The target was a cupin type-2 domain-containing protein from unclassified Acidobacteriota.

Target sequence: MRIVNRWTLGVTFAVGLAVTALATPGSGVVSNVISRATLSDGVNLKFKNRFTDFEVKLQIKGPADFISQQVTLAPGGMSGWHSHSGPALVSVVSGTATFYQGDDPSCSPTVVTAGNVFVEQGEDVHIARNEAMTDLVLKVLYITPVGAAQRVDEPSPGNCPF

Starting nanobody binder, numbered sequentially along the chain: QVQLVESGGGLVQAGGSLRLSCAASGSISSFGSVGWYRQAPGKQRELVAVIYSGGGTRYADSVEGRSTISSDNAKNTVYLQLSSLKPEDTAVYYCNARPPTRRPGYISEEYWGQGTQVTVSS

In silico complex, binder last:
Amino acid sequence: MRIVNRWTLGVTFAVGLAVTALATPGSGVVSNVISRATLSDGVNLKFKNRFTDFEVKLQIKGPADFISQQVTLAPGGMSGWHSHSGPALVSVVSGTATFYQGDDPSCSPTVVTAGNVFVEQGEDVHIARNEAMTDLVLKVLYITPVGAAQRVDEPSPGNCPF
Amino acid sequence: QVQLVESGGGLVQAGGSLRLSCAASGSISSFGSVGWYRQAPGKQRELVAVIYSGGGTRYADSVEGRSTISSDNAKNTVYLQLSSLKPEDTAVYYCNARPPTRRPGYISEEYWGQGTQVTVSS
């Protein structure tokens, strides 16, 4: 019986199968929001040191929240796949952080050791993992729209085995 | 330069379905992600769905359960199947492609198509 075959192009089939995307929860992670403060008018700052090549430009258009948070990952802990509604500055206080980007087809690690800062641009899907044997302690500064959550849980992008 | 060309838009009654296509001039496997966005009159452009090079997908809440994003690498085409369409789905739908992020903290160049109109009548 071959007549049925022509209409089986999976119109209904395609709709049902591809929709389920599950958020990736963290494991072995503790987070503590230290503060949330509002910059009510934005900022347009340019600083240039006269004696060195050091220069900072900081522009925030309109109001923003600055969120300070400590994140601790036990050995083998992970943040879960997530994104942010704005940029973040991630300081590694102790231990070693390993970051993976969801848009990286090679699932390549970015390793950041204590005393260093990792910059997240916002909206990218990523995960932090503690692949070492000691606690990982992060201090994070988020810059977000006023009232926004600092974290948006995301499903796995499919590029890594985890 | 990458060119993205959308097709498949049109007028459809509420409860109907459409399949939108985004054809790329280059290999879509070289991008980190390909997504669909929409902009209704008087509203900001918003995400509809994204497919990552690893096959993972992401959907906006407003279309979850009613949309499917998929790719055909042989045809360099990404599809968005929309079903159970509502009048509020009326918008111009845009295809977007992003290369993999190479330097966190730097904005990567992204590519946009011209858009295809979807109009859902009651």
């Amino acid at each position: 019986m071959r007549i049925v075959n022509r209409w089986t192009l999976g119109v209904t089939f395609a709709v049902g199968l591809a929709v389920t995307a599950l958020a990736t929860p963290g494991s072995g992670v503790v987070s503590n929001v230290i503060s949330r403060a509002t910059l009510s008018d934005g900022v347009n700052l340019k600083f240039k040191n006269r004696f060195t090549d050091f220069e900072v430009k900081l522009q925030i258009k309109g109001p923003a929240d600055f969120i300070s948070q400590q994140v601790t990952l036990a050995p083998g802990g992970m943040s879960g796949w997530h994104s942010h509604s704005g940029p973040a500055l991630v300081s590694v206080v102790s231990g070693t952080a390993t970051f993976y980007q969801g848009d990286d087809p090679s699932c390549s690690p970015t390793v950041v050791t204590a005393g260093n800062v990792f910059v997240e641009q916002g909206e990218d899907v990523h995960i932090a993992r503690n692949e070492a044997m000691t606690d990982l302690v992060l201090k994070v500064l988020y810059i977000t729209p006023v009232g926004a959550a600092q974290r948006v849980d995301e499903p796995s992008p499919g590029n890594c085995p985890f | 330069q990458v060119q993205l060309v959308e097709s498949g838009g049109g007028l459809v009654q509420a409860g109907g379905s459409l399949r939108l296509s985004c054809a790329a001039s280059g290999s879509i496997s070289s991008f980190g992600s390909v997504g669909w966005y929409r902009q209704a009159p008087g509203k900001q452009r918003e995400l509809v769905a994204v497919i990552y090079s690893g096959g993972g997908t992401r959907y906006a809440d407003s279309v979850e359960g009613r949309s499917t994003i998929s790719s055909d690498n042989a045809k360099n085409t990404v599809y968005l199947q929309l079903s159970s369409l509502k009048p509020e789905d009326t918008a111009v739908y845009y295809c977007n492609a992003r290369p993999p992020t190479r330097r966190p903290g730097y904005i990567s160049e992204e590519y946009w198509g011209q858009g295809t109109q979807v109009t859902v009548s009651s």

All structures and outcomes here came from computational predictions of the complex, not from measurements.

The first design changed binder glycine 32 to asparagine in CDR1, where the glycine had grazed target Asp103. The mutation was predicted to destabilize the complex. No reliable pose emerged, perhaps because a side chain crowded this spot, and the starting sequence remained the working design.

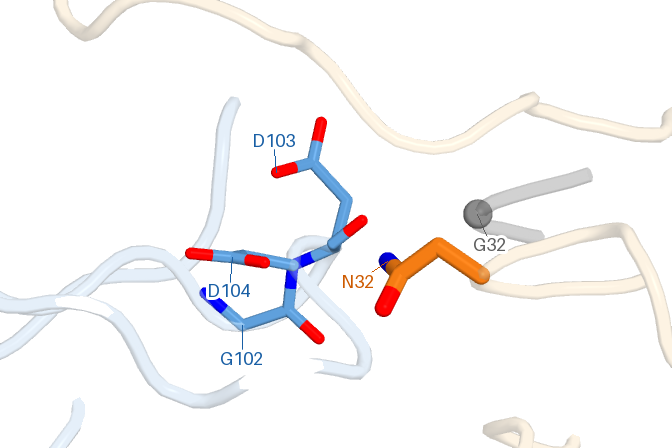
Glycine 32 to asparagine, with the old residue in gray, the new one in orange and target Gly102, Asp103 and Asp104 in blue. Dashes in these pictures mark polar contacts in a single prediction; a bond that most other predictions lack is treated as absent in the text.

In CDR3, binder Pro104, which rested against target Phe118, was tested next. With proline 104 to isoleucine introduced, predicted affinity fell. The binder could not be placed with confidence, suggesting that hydrophobic bulk was no substitute for proline's ring and its restraint on the loop.

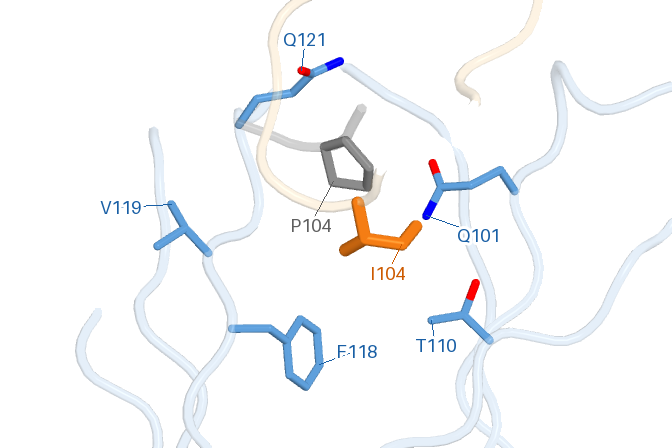
Proline 104 to isoleucine, with target Gln101, Thr110, Phe118, Val119 and Gln121.

Glycine 32 to aspartate was paired with threonine 57 to serine in CDR2. The original residues lay lightly against target Asp103 and Pro155, respectively. Compared with the working design, the pair was predicted to reduce affinity. The pose was uncertain; a carboxylate near target Asp103 may have been repelled, although neither mutation was tested alone.

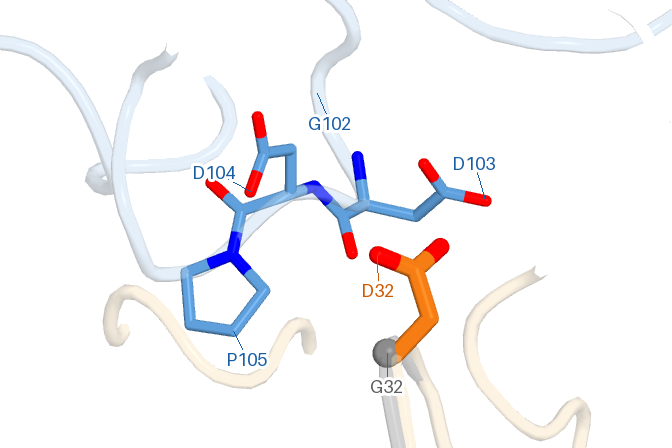
Glycine 32 to aspartate, laid onto the earlier pose, with target Gly102, Asp103, Asp104 and Pro105.

Serine 53 to leucine enlarged a CDR2 residue that had just reached target Pro105. In the computational screen, it was predicted to weaken binding. No dependable pose was found, and there may have been too little room for leucine.

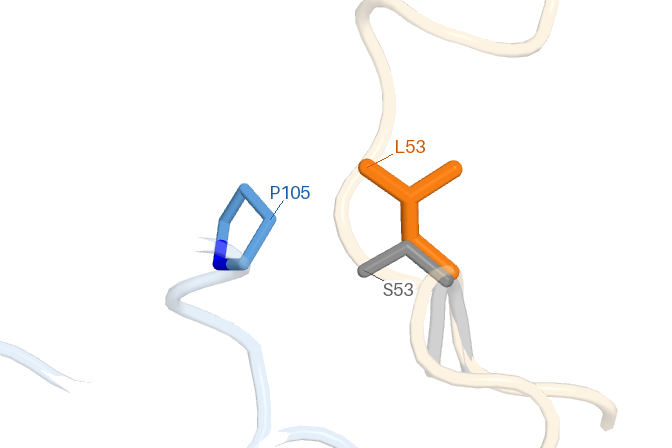
Serine 53 to leucine, with target Pro105.

Glycine 55 to aspartate in CDR2 came with proline 100 to aspartate in CDR3. The glycine had brushed target Pro157, and the proline had packed against target Pro105. These mutations weakened predicted binding and left the pose unresolved. Lost ring packing or added negative charge near an acidic target loop could have been responsible.

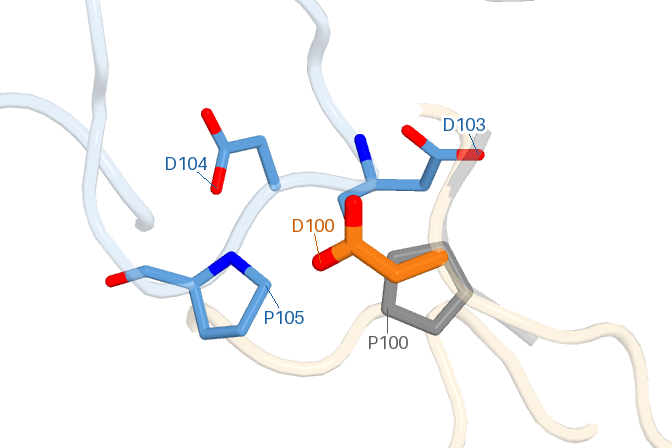
Proline 100 to aspartate, laid onto the earlier pose, with target Asp103, Asp104 and Pro105.

Arginine 103 to aspartate reversed the charge of a CDR3 residue with no persistent target contact. The modelled outcome was a less stable complex, with no trustworthy pose. Contacts did not explain this, though a longer-range attraction to the acidic target surface may have been lost.

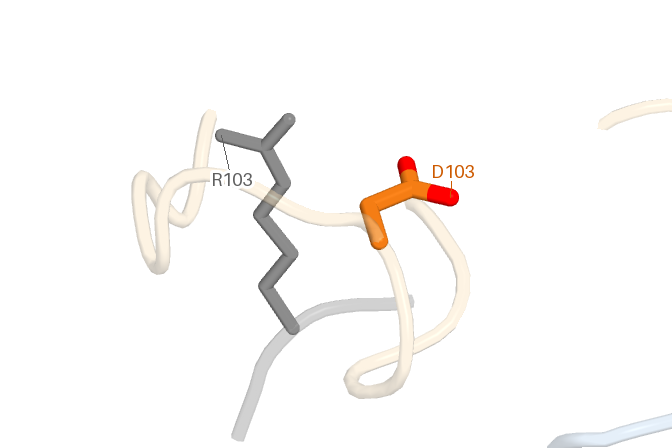
Arginine 103 to aspartate, with no target residue close enough to draw.

Arginine 58 to asparagine in CDR2 was combined with threonine 101 to glycine in CDR3. The arginine had packed against target Glu154 in a salt bridge, and the threonine had hydrogen-bonded to target Asp103. With both introduced, computed affinity fell. The binder found no clear position, plausibly because asparagine could not keep the salt bridge, although a more flexible CDR3 may also have contributed.

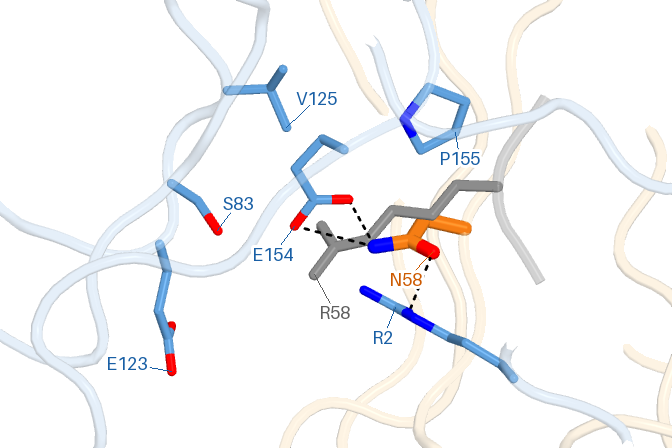
Arginine 58 to asparagine, with target Arg2, Ser83, Glu123, Val125, Glu154 and Pro155.

Proline 99 to glutamate altered a CDR3 residue in marginal contact with target Asp103. Relative to the working design, it was predicted to enhance affinity. The glutamate made the same faint contact, so the gain had no obvious source at the interface; removing the proline may have let the loop settle differently. This became the working design.

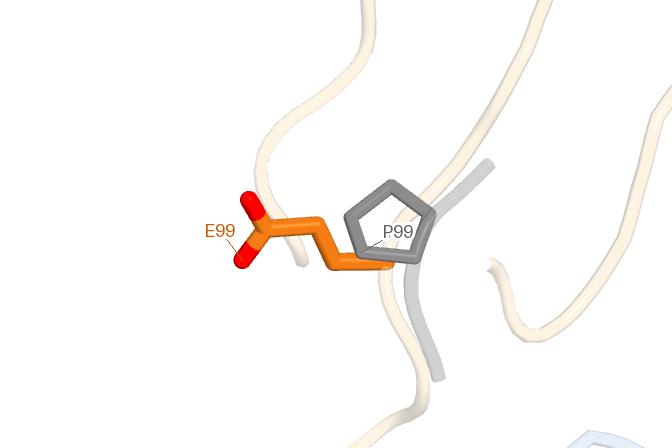
Proline 99 to glutamate, with no target residue close enough to draw.

The next design combined serine 53 to glycine with arginine 58 to tyrosine. Binder Ser53 had skimmed target Asp103 and Pro105, while binder Arg58 had paired with Glu154 and hydrogen-bonded to the Glu123 backbone. The screen predicted much weaker binding, without a credible pose. Tyrosine's lack of a positive charge was a likely cause, though the glycine's share was unknown.

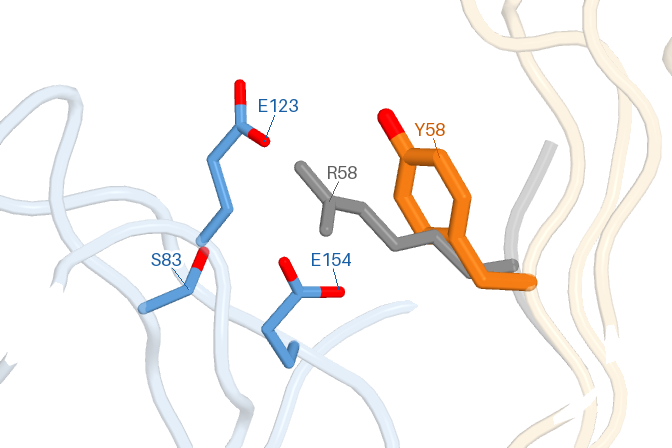
Arginine 58 to tyrosine, with target Ser83, Glu123 and Glu154.

Threonine 57 to leucine accompanied isoleucine 107 to leucine in CDR3. The old residues had only grazed target Pro155 and Gln121, respectively. Together, the mutations greatly strengthened predicted binding. In a shifted pose, binder Leu107 packed against target Gln121, Glu123 and Asp124 and made a backbone hydrogen bond to Gln121, while binder Leu57 lightly touched Pro155 and Ser156.

Binder Gly105 switched its backbone pairing from target Val119 to Gln121, Tyr106 settled against Val119, and Thr101 gained a backbone-to-backbone bond with Asp103. Binder Tyr52 lost its packing on Asp103, and Arg58 its bond to Glu123. Leucine's branch point, farther from the backbone than isoleucine's, may have helped CDR3 seat itself, but the two mutations were not separated. Both entered the working design.

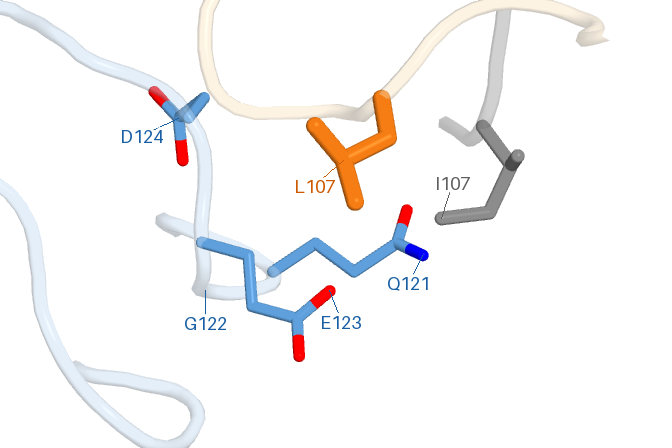
Isoleucine 107 to leucine, with target Gln121, Gly122, Glu123 and Asp124.

Glycine 54 to lysine in CDR2 was made alongside threonine 101 to alanine. The glycine had lain loosely by target Pro157, Gly158 and Asn159; the threonine had packed against Gln101 and Asp104 and hydrogen-bonded to Asp103. The pair was predicted to stabilize the complex. Binder Lys54 now packed against target Pro105, Gly158 and Asn159, while Ala101 fitted against Gln101, Asp103 and Asp104 and kept the backbone-to-backbone bond.

The pose shifted again, with binder Ser33 hydrogen-bonding to target Asp103, Tyr52 packing on Gly102 and Arg58 on Val125. The long lysine may have filled a gap while Ser33 made up for the lost threonine hydroxyl. Both mutations were carried forward.

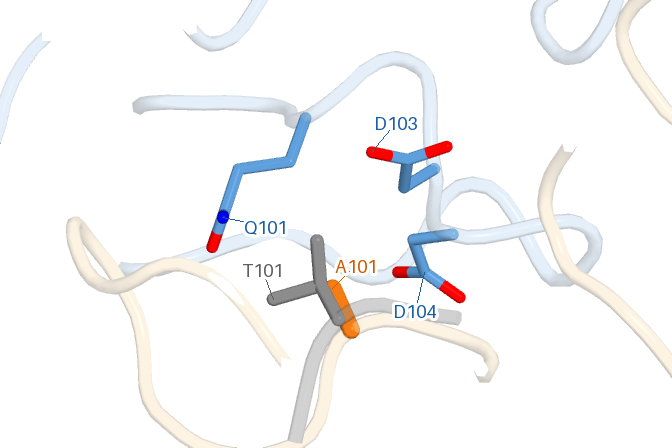
Threonine 101 to alanine, with target Gln101, Asp103 and Asp104.

Arginine 58 to phenylalanine was tried with glycine 105 to isoleucine in CDR3. The arginine had contacted target Val125 and Glu154, and the glycine's backbone had bonded to Gln101 and Gln121. With these introduced, predicted affinity fell sharply, and no convincing pose remained. Either the missing salt bridge or a bulky side chain disturbing those backbone bonds could have accounted for it.

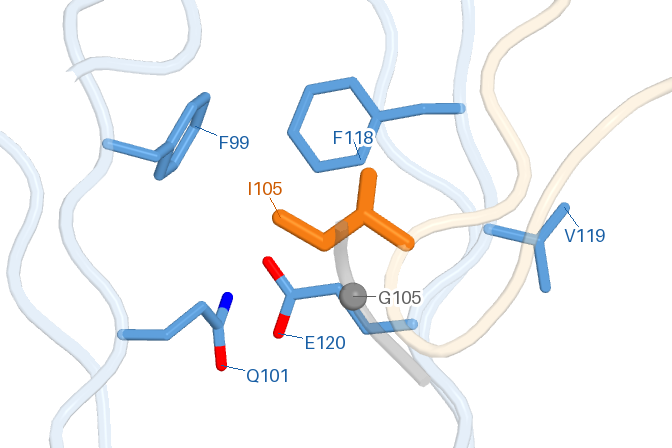
Glycine 105 to isoleucine, with target Phe99, Gln101, Phe118, Val119 and Glu120.

Serine 33 to arginine replaced the CDR1 residue that hydrogen-bonded to target Asp103. Against the working design, it was predicted to reduce affinity greatly. The arginine only brushed target Glu123, and the binder moved. Binder Arg98 gained a salt bridge to target Asp124, but Ala101 lost its backbone bond with Asp103 and its packing on Gln101, and Lys54 left Gly158. Size apparently mattered more here than complementary charge.

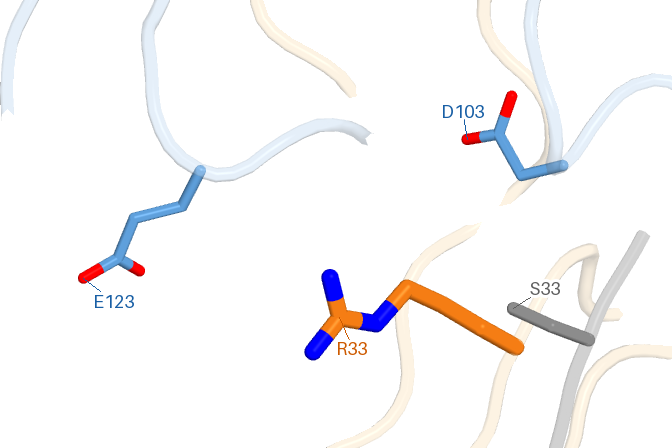
Serine 33 to arginine, with target Asp103 and Glu123.

Glycine 55 to arginine added a long side chain at the light contact with target Pro157. The screen predicted far weaker binding and gave no firm pose. Aspartate here had also been part of an unfavorable design, so this CDR2 turn may have depended on glycine's small size or backbone freedom.

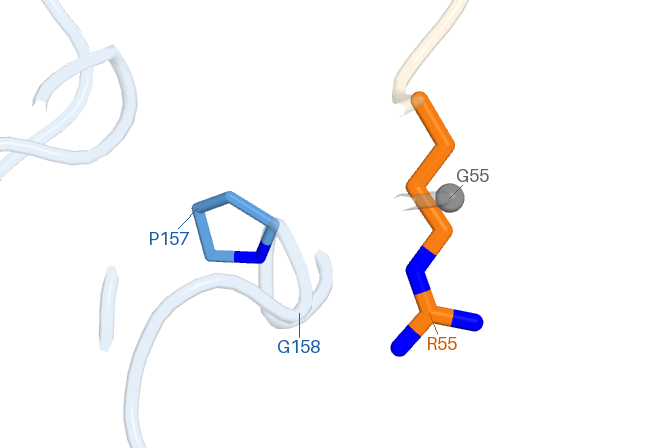
Glycine 55 to arginine, with target Pro157 and Gly158.

Arginine 103 to lysine and tyrosine 106 to serine were combined in CDR3. The arginine had grazed target Gln101; the tyrosine had packed on Val119 and Gln121, with a backbone bond to Gln101. The mutations markedly weakened modelled binding. Lys103 made no lasting contact, and Ser106 scarcely reached target Gln121. As the pose shifted, binder Ser33 and Gly105 lost their hydrogen bonds to the target. Removing the aromatic ring seemed the likelier cause, though it was not isolated.

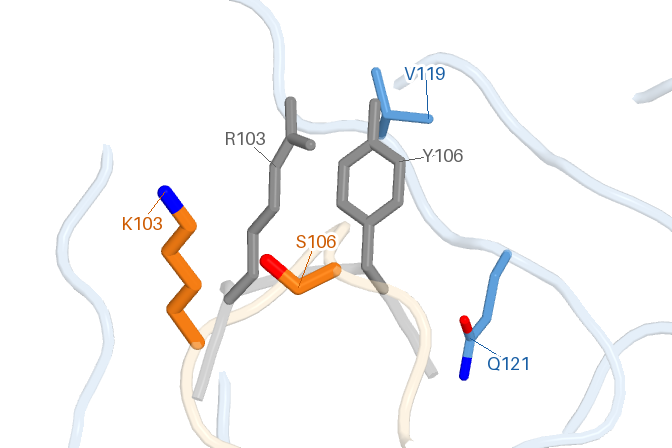
Tyrosine 106 to serine and arginine 103 to lysine, with target Val119 and Gln121.

Arginine 58 to leucine changed only the residue that lay against target Val125 and formed the salt bridge with Glu154. It was predicted to destabilize the complex severely, and the pose was undetermined. Together with the designs carrying asparagine, tyrosine and phenylalanine here, this suggested that the site needed arginine's charge and reach.

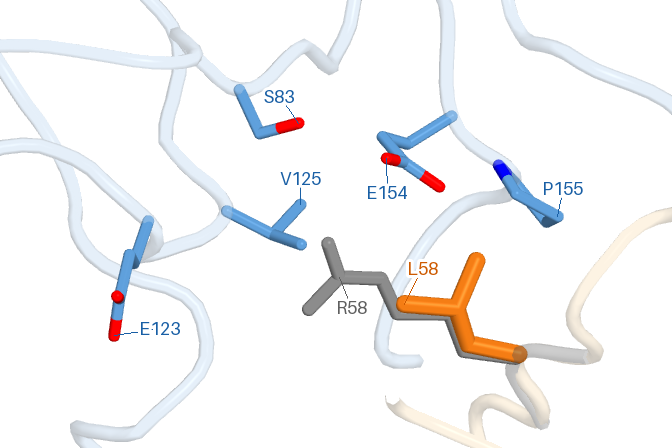
Arginine 58 to leucine, laid onto the earlier pose, with target Ser83, Glu123, Val125, Glu154 and Pro155.

Leucine 57 to glycine removed a side chain in slight contact with target Ala21, Pro155 and Ser156. With it introduced, expected affinity dropped steeply, and the binder could not be reliably positioned. Such faint contacts hardly explained the loss; glycine may have loosened the backbone between binder Gly56 and Arg58, both of which engaged the target.

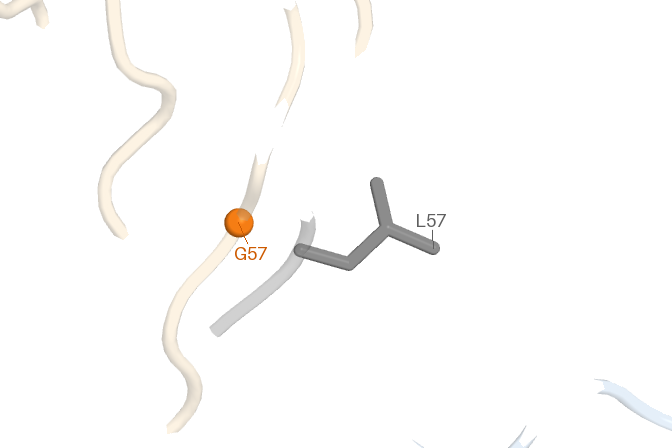
Leucine 57 to glycine, with no target residue close enough to draw.

Serine 53 to tyrosine was paired with leucine 57 to glutamate. The serine had brushed target Pro105, and the leucine Ala21, Pro155 and Ser156. Compared with the working design, the pair was predicted to reduce affinity greatly. No well-defined pose appeared. Tyrosine may have crowded position 53, as leucine seemed to, or glutamate may have suited position 57 poorly.

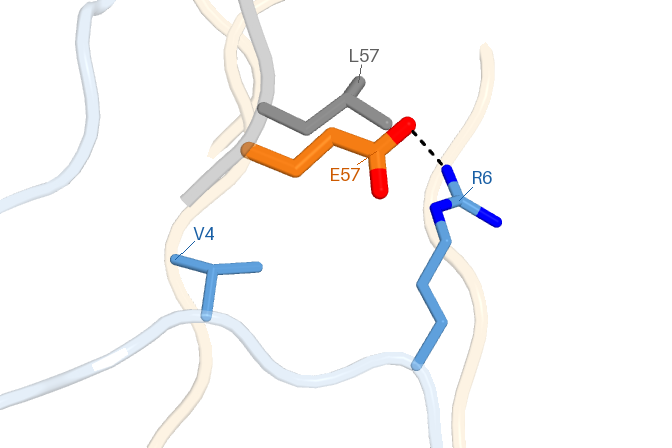
Leucine 57 to glutamate, with target Val4 and Arg6.

The best design overall carried glycine 54 to lysine, threonine 57 to leucine, proline 99 to glutamate, threonine 101 to alanine and isoleucine 107 to leucine. It was predicted to bind far better than the starting design, with moderate confidence in the interface.

Final sequence: QVQLVESGGGLVQAGGSLRLSCAASGSISSFGSVGWYRQAPGKQRELVAVIYSKGGLRYADSVEGRSTISSDNAKNTVYLQLSSLKPEDTAVYYCNAREPARRPGYLSEEYWGQGTQVTVSS

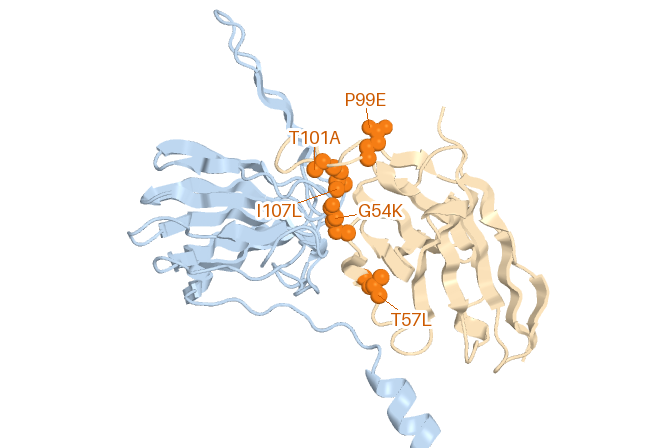
The whole final complex, with the target in pale blue, the binder in pale orange and side chains that differ from the start as orange spheres.

In CDR2, the predictions favored arginine at binder position 58 for the salt bridge to target Glu154, with Tyr52 against target Gly102, Val125 and Pro157 and the Gly56 backbone bonded to Pro157. The best design also had a long lysine at 54, reaching target Pro105, Gly158 and Asn159, and leucine at 57. Around target Asp103, small residues were favored: serine at 33 for its hydrogen bond, and alanine at 101 for a close fit with backbone pairing.

Elsewhere in CDR3, the predictions favored glutamate over proline at 99, but retained binder Pro100 against target Pro105 and binder Pro104 against Thr110 and Phe118. Binder Gly105, aromatic Tyr106 and Leu107 supplied backbone bonds to target Gln101 and Gln121 and packing from Val119 to Asp124. The changes to avoid were uncharged replacements for binder Arg58, added bulk at 32, 33, 53 or 55, glycine at 57 and aspartate at 103. Enlarging Gly105 or trimming Tyr106 also looked unfavorable, although each was tested only alongside another mutation.